# Mutating a minibinder against prefoldin subunit 2

The target, prefoldin subunit 2 from Oikopleura dioica: MSGQPGKEEIIQHFQLLCNQQRQLQTKLAEIRMERGEHDIVAETLKNVPAERKCWRLVGGVLTERKVSEVLPALENQVTGLANVMSSLEQQMNIKAKDITNYREKHQIMIKGQAPAGANPSAKKQNAGVLVQ

The starting binder, 93 residues long: DDDDESEAERKAYVASAILQYKIALRQLEKAARRRRRNEDDDDDDDDEEEARRYARHLRRLREIFKQQHPRLDPDSELYRQLVRLERRRRRLQ

Co-folded model of the target and the binder:
């Protein structure tokens, strides 16, 4: 039962945190793109008479609907995607802080980057850990 | 009427269909990734039926695009989106 992680465990955990950050970045980029796609179509539909036909996927069924039905649904979807983006942005902020704190705690050095939190007091790991 | 169909009206019709194509394609890509993980679960039959529904929708959207394709400007963003979506669809097969 170890209360102190070894050098290899420190590197693995730091890599896990970075992988989680990359996954959040990828998801956020996807949601940004989806929101932009929905928003562009919603703006396009605003310039078209309400009785004109367009397509909507409803409950897994593709249907041809009027603009008057589709536009509010798209606007609601844009709002929902914006809420998801807000949540992901918060998760990104938390993850970034977790990474910074872990890097400072173990004096992890990323190639080409200065050590975070160069605190000269009690040092448990003088050499730090190099990660690419 | 249709003789005076504006560019905005044609763009809206095609753009809404493109959006639905993207949604269906994403769902099929997700279903394909779940199958690769080899998870045996009672919910797999529901997932396979949902994937078949989206595959039918994608085929319907492709027929709509065939009808609209000759009317689209080859230099337009909508045309470029159709080409990109077709490349993504081919990778799924």
């Amino acid at each position: 039962m170890s209360g102190q992680p070894g050098k290899e465990e420190i590197i693995q955990h730091f890599q896990l945190l970075c992988n989680q950050q990359r996954q959040l970045q990828t998801k956020l980029a996807e949601i940004r793109m989806e929101r932009g796609e929905h928003d562009i179509v919603a703006e396009t539909l605003k310039n078209v008479p309400a009785e004109r036909k367009c397509w909507r996927l409803v409950g897994g069924v593709l249907t041809e609907r009027k603009v008057s039905e589709v536009l509010p649904a798209l606007e609601n979807q844009v709002t929902g995607l914006a809420n998801v983006m807000s949540s992901l942005e918060q998760q990104m902020n938390i993850k970034a802080k977790d990474i910074t704190n872990y890097r400072e705690k173990h004096q992890i050095m990323i190639k080409g980057q200065a050590p975070a939190g160069a605190n000269p007091s009690a040092k448990k790991q003088n050499a730090g850990v190099l990660v690419q | 009427d249709d003789d005076d169909e504006s560019e905005a009206e044609r763009k809206a019709y095609v753009a809404s269909a493109i959006l639905q194509y993207k949604i269906a394609l994403r769902q099929l890509e997700k279903a394909a990734r779940r199958r690769r993980r080899n998870e045996d679960d009672d919910d797999d039959d529901d997932d396979e039926e949902e994937a078949r529904r989206y595959a039918r929708h994608l085929r319907r959207l492709r027929e709509i695009f065939k009808q609209q394709h000759p009317r689209l400007d080859p230099d337009s963003e909508l045309y470029r989106q159709l080409v990109r979506l077709e490349r993504r669809r081919r990778r799924l097969q």

The target site joins a helix carrying E34, E37, H38, V41 and L45 to strands carrying W55, L57 and L62, with V48, R52 and G60 in loops. Binder helix 1 runs along the target's helix and strands, while helix 2 meets the strands and the G60 loop.

All structures and binding changes here are computed, and none is confirmed by measurement. Each round mutates the running best, and headings give binder positions.

## Round 1: S to R at position 16, H to Q at 57, R to I at 60

Owing to R16, Q57 and I60, the complex is predicted to weaken greatly, and its arrangement becomes uncertain. Binder S16 and H57 originally hydrogen-bond to the target's backbone, at W55 and G60 to L62 respectively, while binder R60 only grazes the strands. Disturbing those bonds may explain the loss.

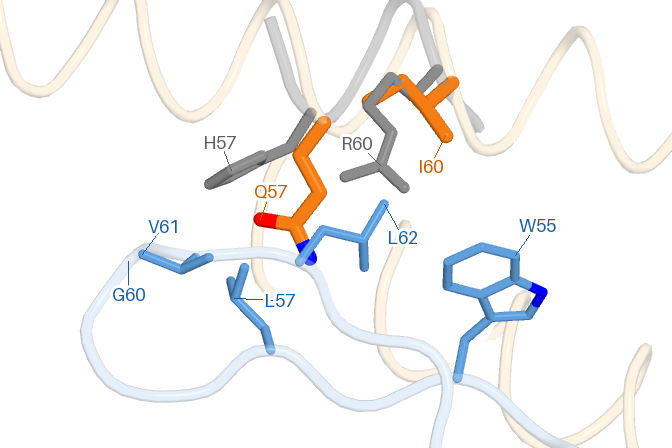
H to Q at 57 and R to I at 60, overlaid on the earlier pose near target W55, L57 and L62, with old side chains gray, new ones orange and target residues blue. Only one of the repeated predictions is pictured each time, with dashes for its possible hydrogen bonds; the text goes by what most predictions agree on, which may be fewer bonds.

## Round 2: A to I at position 8

Here I8 keeps predicted binding about steady. The alanine brushes target T44 and V48, and the isoleucine merely brushes N47 and V48, so the added bulk seems to find little to pack against.

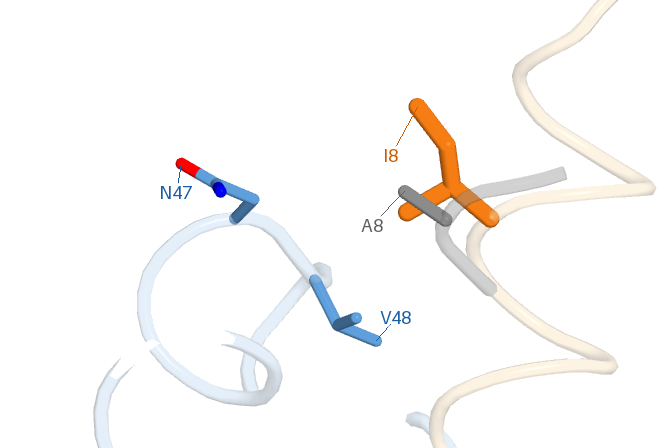
A to I at 8, beside target N47 and V48.

## Round 3: S to A at position 16, A to Y at 17, R to Y at 26

In the A16, Y17, Y26 variant, the modelled bond with the target is weaker than in the running best, with no reliable pose. Binder position 16 loses its hydroxyl, tyrosine may crowd target W55 where A17 fits, and Y26 cannot replace arginine's salt bridges to target E34 and E37.

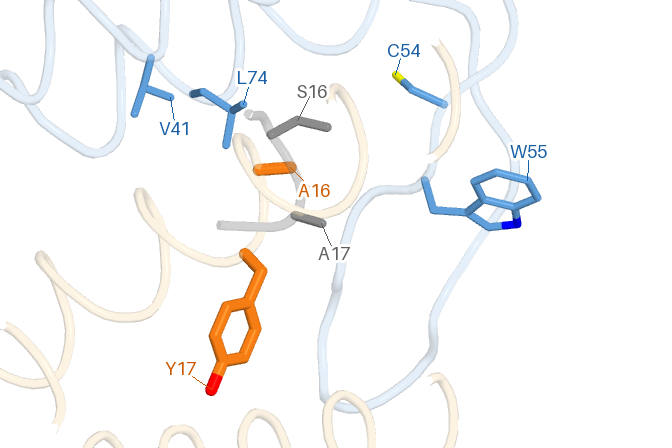
S to A at 16 and A to Y at 17, near target C54 and W55.

## Round 4: E to D at position 9, I to V at 64

Owing to D9 and V64, the complex is predicted to strengthen. Binder E9 rests on target V48 and P49, whereas the shorter aspartate forms a salt bridge with target R52. In helix 2, valine keeps isoleucine's contact with target W55. The charge pair is a plausible cause, though it is not tested alone. Both mutations carry forward.

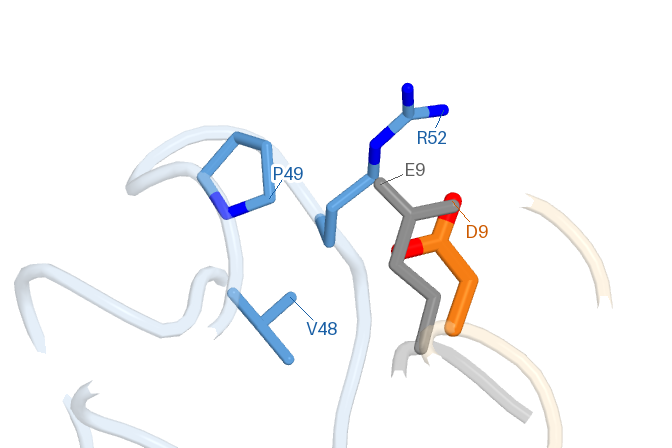
E to D at 9, with target V48, P49 and R52.

## Round 5: S to T at position 16

Here T16 raises predicted binding. Like serine, it touches target C54 and hydrogen-bonds to the W55 backbone, but it also packs against L45 and W55. Its extra methyl probably fills a small hydrophobic gap, outweighing binder Q20's lost contact with W55. T16 joins the running best.

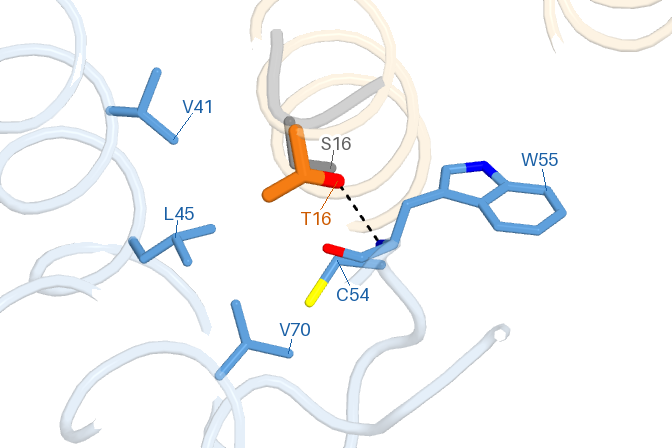
S to T at 16, among target L45, C54 and W55.

## Round 6: Y to M at position 13, A to Q at 17

In the M13, Q17 variant, the computed bond is far weaker, and the binder cannot be placed with confidence. Binder Y13 lies against target K53, W55 and E64 and hydrogen-bonds to E64. Methionine has neither its ring nor its hydroxyl, and glutamine may be too large beside W55.

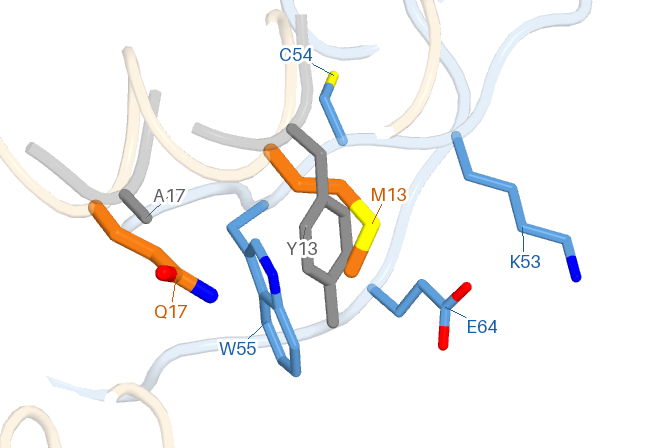
Y to M at 13 and A to Q at 17, near target K53, W55 and E64.

## Round 7: I to L at position 23, R to K at 26

Owing to L23 and K26, the modelled complex weakens sharply. Leucine packs against target E34 and H38, where isoleucine only skims H38, and binder Y13 gains a hydrogen bond to target W55. Lysine moves the salt bridge from target E37 to E34. The E37 pairing may matter, but these contacts do not readily explain so large a drop.

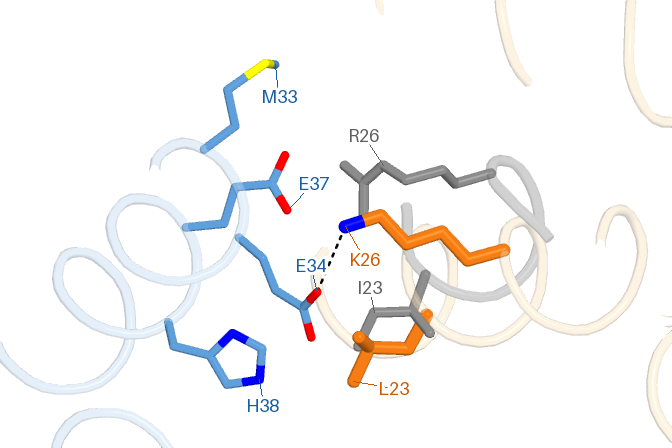
I to L at 23 and R to K at 26, facing target E34, E37 and H38.

## Round 8: R to Q at position 26, V to K at 64

Here Q26 and K64 lower predicted binding steeply, leaving the pose unresolved. Neutral glutamine cannot keep the salt bridge to target E37, and lysine puts a charge where valine covers target W55. Either could be costly.

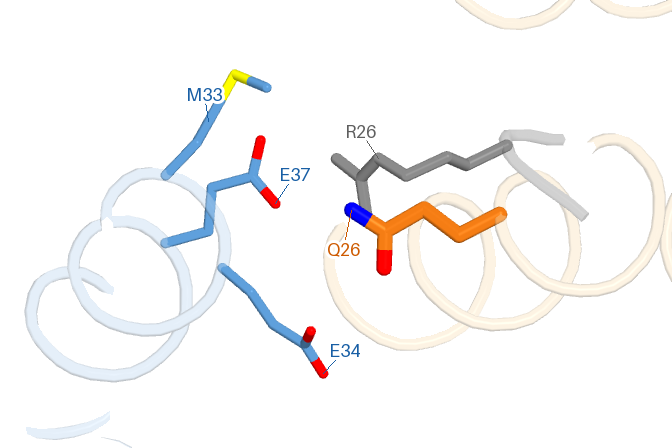
R to Q at 26, near target E34 and E37.

## Round 9: R to F at position 89

In the F89 variant, the predicted bond is weaker. Neither side chain at this helix 3 position holds a steady target contact, so the effect is probably indirect. Binder I23 gains packing on target H38, but binder H57 and R60 lose hydrogen bonds to the target's backbone, and R60 leaves target W55.

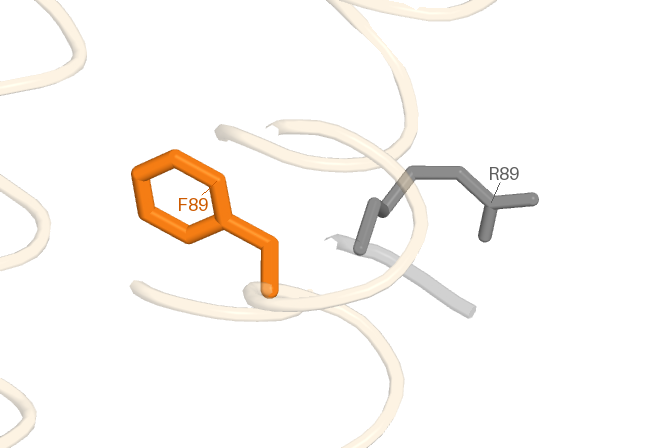
R to F at 89, with the old binder overlaid on the new pose and no target residue close enough to draw.

## Round 10: K to R at position 22, R to W at 60, L to S at 61

Owing to R22, W60 and S61, the complex is expected to weaken greatly, and no dependable pose emerges. Binder K22 hardly reaches target E37. Binder R60, however, now packs on target W55 and L62 and bonds to the L62 backbone, while binder L61 also covers L62. Bulky tryptophan and small, polar serine may spoil that fit.

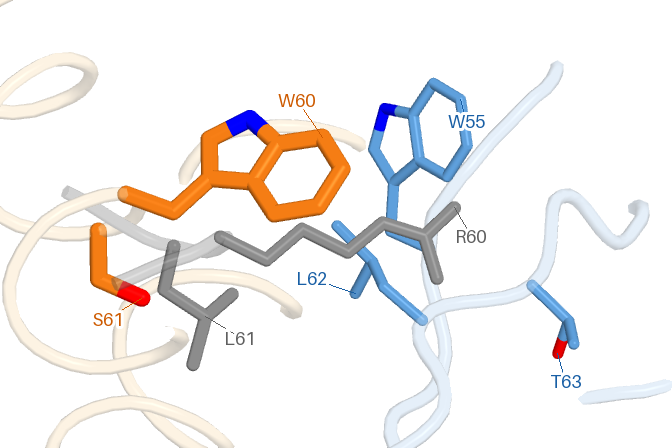
R to W at 60 and L to S at 61, near target W55 and L62.

## Round 11: A to Q at position 12, R to N at 53

Here Q12 and N53 cut predicted binding heavily, and the docking is uncertain. Binder A12 sits against target V48, where glutamine may not fit. Binder R53 only grazes target G60, making it the less likely cause.

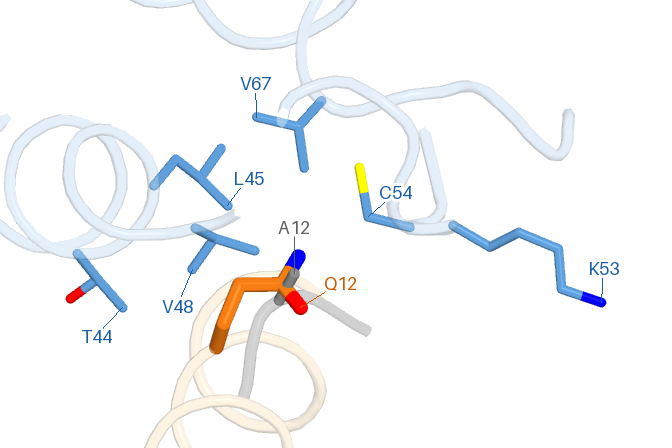
A to Q at 12, among target T44, L45 and V48.

## Round 12: K to G at position 11, Q to N at 20, R to K at 26

In the G11, N20, K26 variant, the computed bond is much weaker, without a trustworthy pose. Glycine removes a light touch on target T44 and may loosen helix 1. Asparagine may fall short of target L62, which binder Q20 reaches, and the arginine paired with target E37 is again replaced.

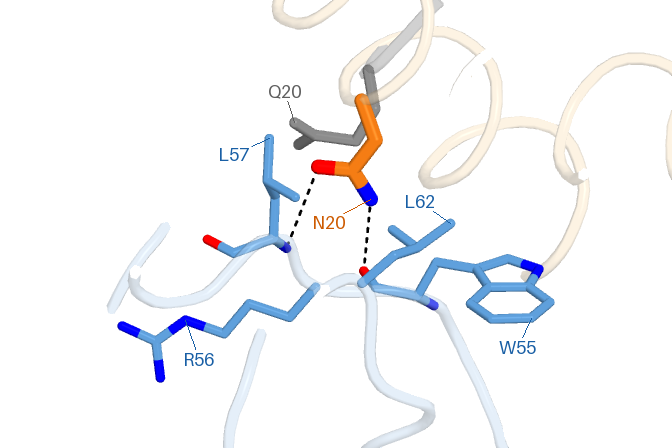
Q to N at 20, beside target W55, L57 and L62.

## Round 13: E to M at position 5, H to V at 57, E to S at 77

Owing to M5, V57 and S77, the complex is predicted to strengthen greatly. Valine keeps histidine's packing on target L57 and L62 while giving up its hydrogen bond to the target G60 backbone. M5, in a loop, newly brushes target K53, and position 77 in helix 3 still has no steady contact.

Elsewhere, binder A15 meets target V41 and binder Q20 packs and hydrogen-bonds at target W55, although Y13 stops packing on target E64. A compact hydrophobe between two leucines may seat the binder better, but no mutation is isolated. All three carry forward.

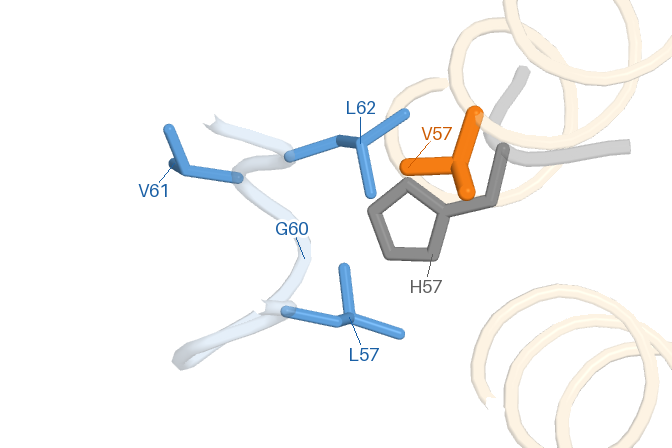
H to V at 57, with target L57, G60 and L62.

## Round 14: R to I at position 53

Here I53 leaves predicted binding about the same. Isoleucine packs against target G60, which arginine only skims, but binder Q20 loses contacts with target W55 and R56. Gain and loss may cancel, and R53 stays.

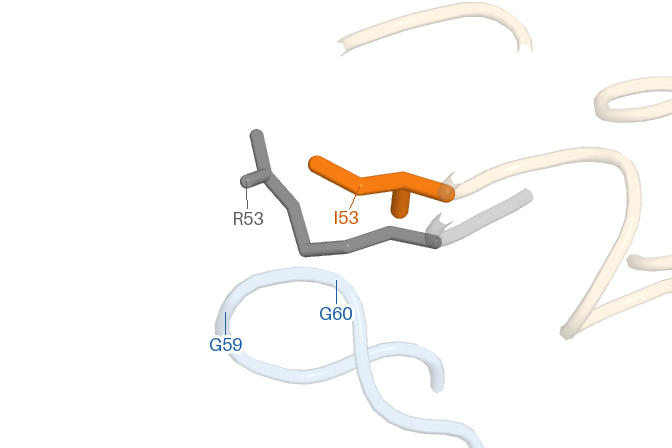
R to I at 53, beside target G59 and G60.

## Round 15: L to F at position 19, R to E at 53, V to R at 57

In the F19, E53, R57 variant, the modelled bond is far weaker and the pose doubtful. Phenylalanine may overfill the space binder L19 occupies against target E37, H38 and V41. Arginine brings charge to target L57 and L62, while glutamate reverses a charge at the rim.

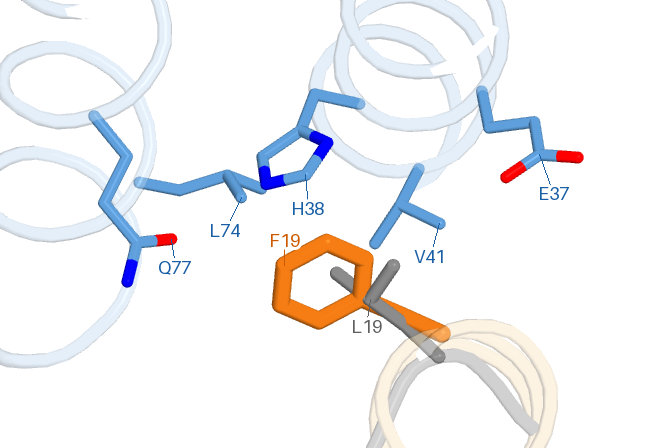
L to F at 19, near target E37, H38 and V41.

## Round 16: D to Y at position 9, R to L at 53, V to W at 57

Owing to Y9, L53 and W57, the predicted complex weakens severely. Tyrosine packs on target V48, R52 and K53 and bonds to the K53 backbone, but forfeits the R52 salt bridge. Leucine makes no lasting contact, and tryptophan keeps target L62 but loses L57. Although binder R26 gains a bridge to target E34, binder K11, A12 and A15 lose their packing, suggesting that the large rings displace helix 1.

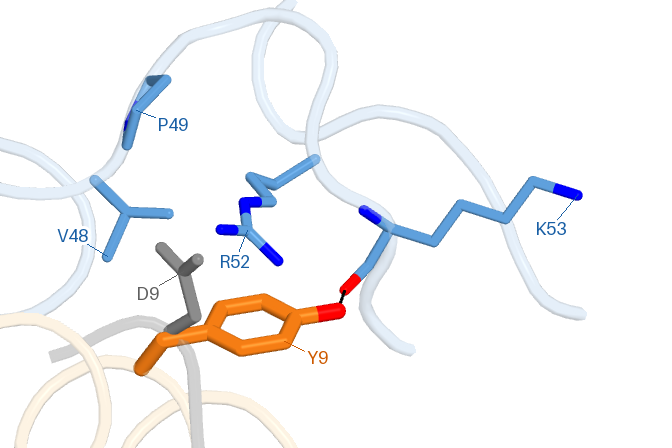
D to Y at 9, with target V48, R52 and K53.

## Round 17: D to K at position 9, Y to H at 13

Here K9 and H13 lower predicted binding sharply. Lysine still touches target R52, but like charges replace the salt bridge. Histidine keeps the hydrogen bond to target E64 and adds one to the K53 backbone, yet loses tyrosine's packing on K53 and W55. These losses apparently outweigh that bond and binder K22's new packing on target E37.

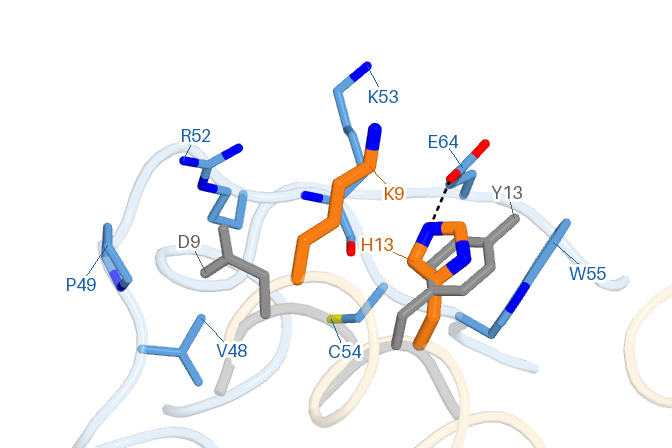
D to K at 9 and Y to H at 13, near target R52, K53, W55 and E64.

## What this target wants from a binder

The best design is the one from round 13: DDDDMSEADRKAYVATAILQYKIALRQLEKAARRRRRNEDDDDDDDDEEEARRYARVLRRLREVFKQQHPRLDPDSSLYRQLVRLERRRRRLQ

It carries M5, D9, T16, V57, V64 and S77, and is predicted to bind far better than the start, with a confidently modelled interface.

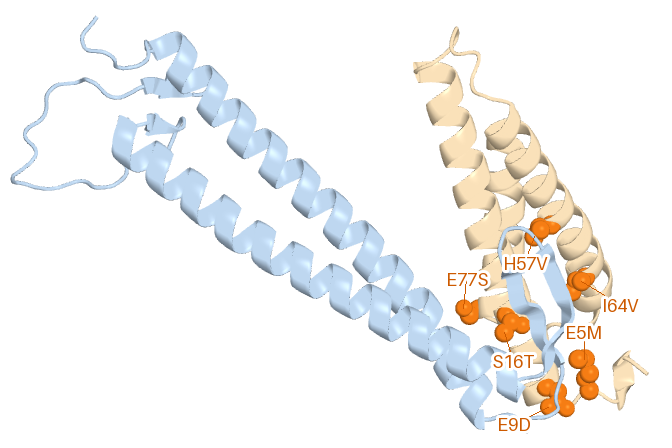
The final complex, with the target pale blue, the binder pale orange and side chains that differ from the start as orange spheres.

The predictions favor close packing around target W55, L57 and L62. In binder helix 1, that means aromatic Y13, small A17, Q20 bonding to the target's backbone, and threonine at 16, the only gain traced to a single mutation. In helix 2, it means compact hydrophobes at 57, 61 and 64, with R60 lying across the strands. Binder A12, A15 and L19 fit against target V48, V41 and H38.

On the flanks, the predictions favor complementary charges: binder D9 for target R52, and binder K22 and R26 for target E37. Isoleucine at binder position 8 or 53 makes little difference.

They disfavor bulk at binder positions 12, 17 and 19, large or charged residues at 57 and 64, and losing D9, Y13 or R26, though these lessons come from combined mutations. Even a position without target contact, such as 89, can lower predicted binding when changed.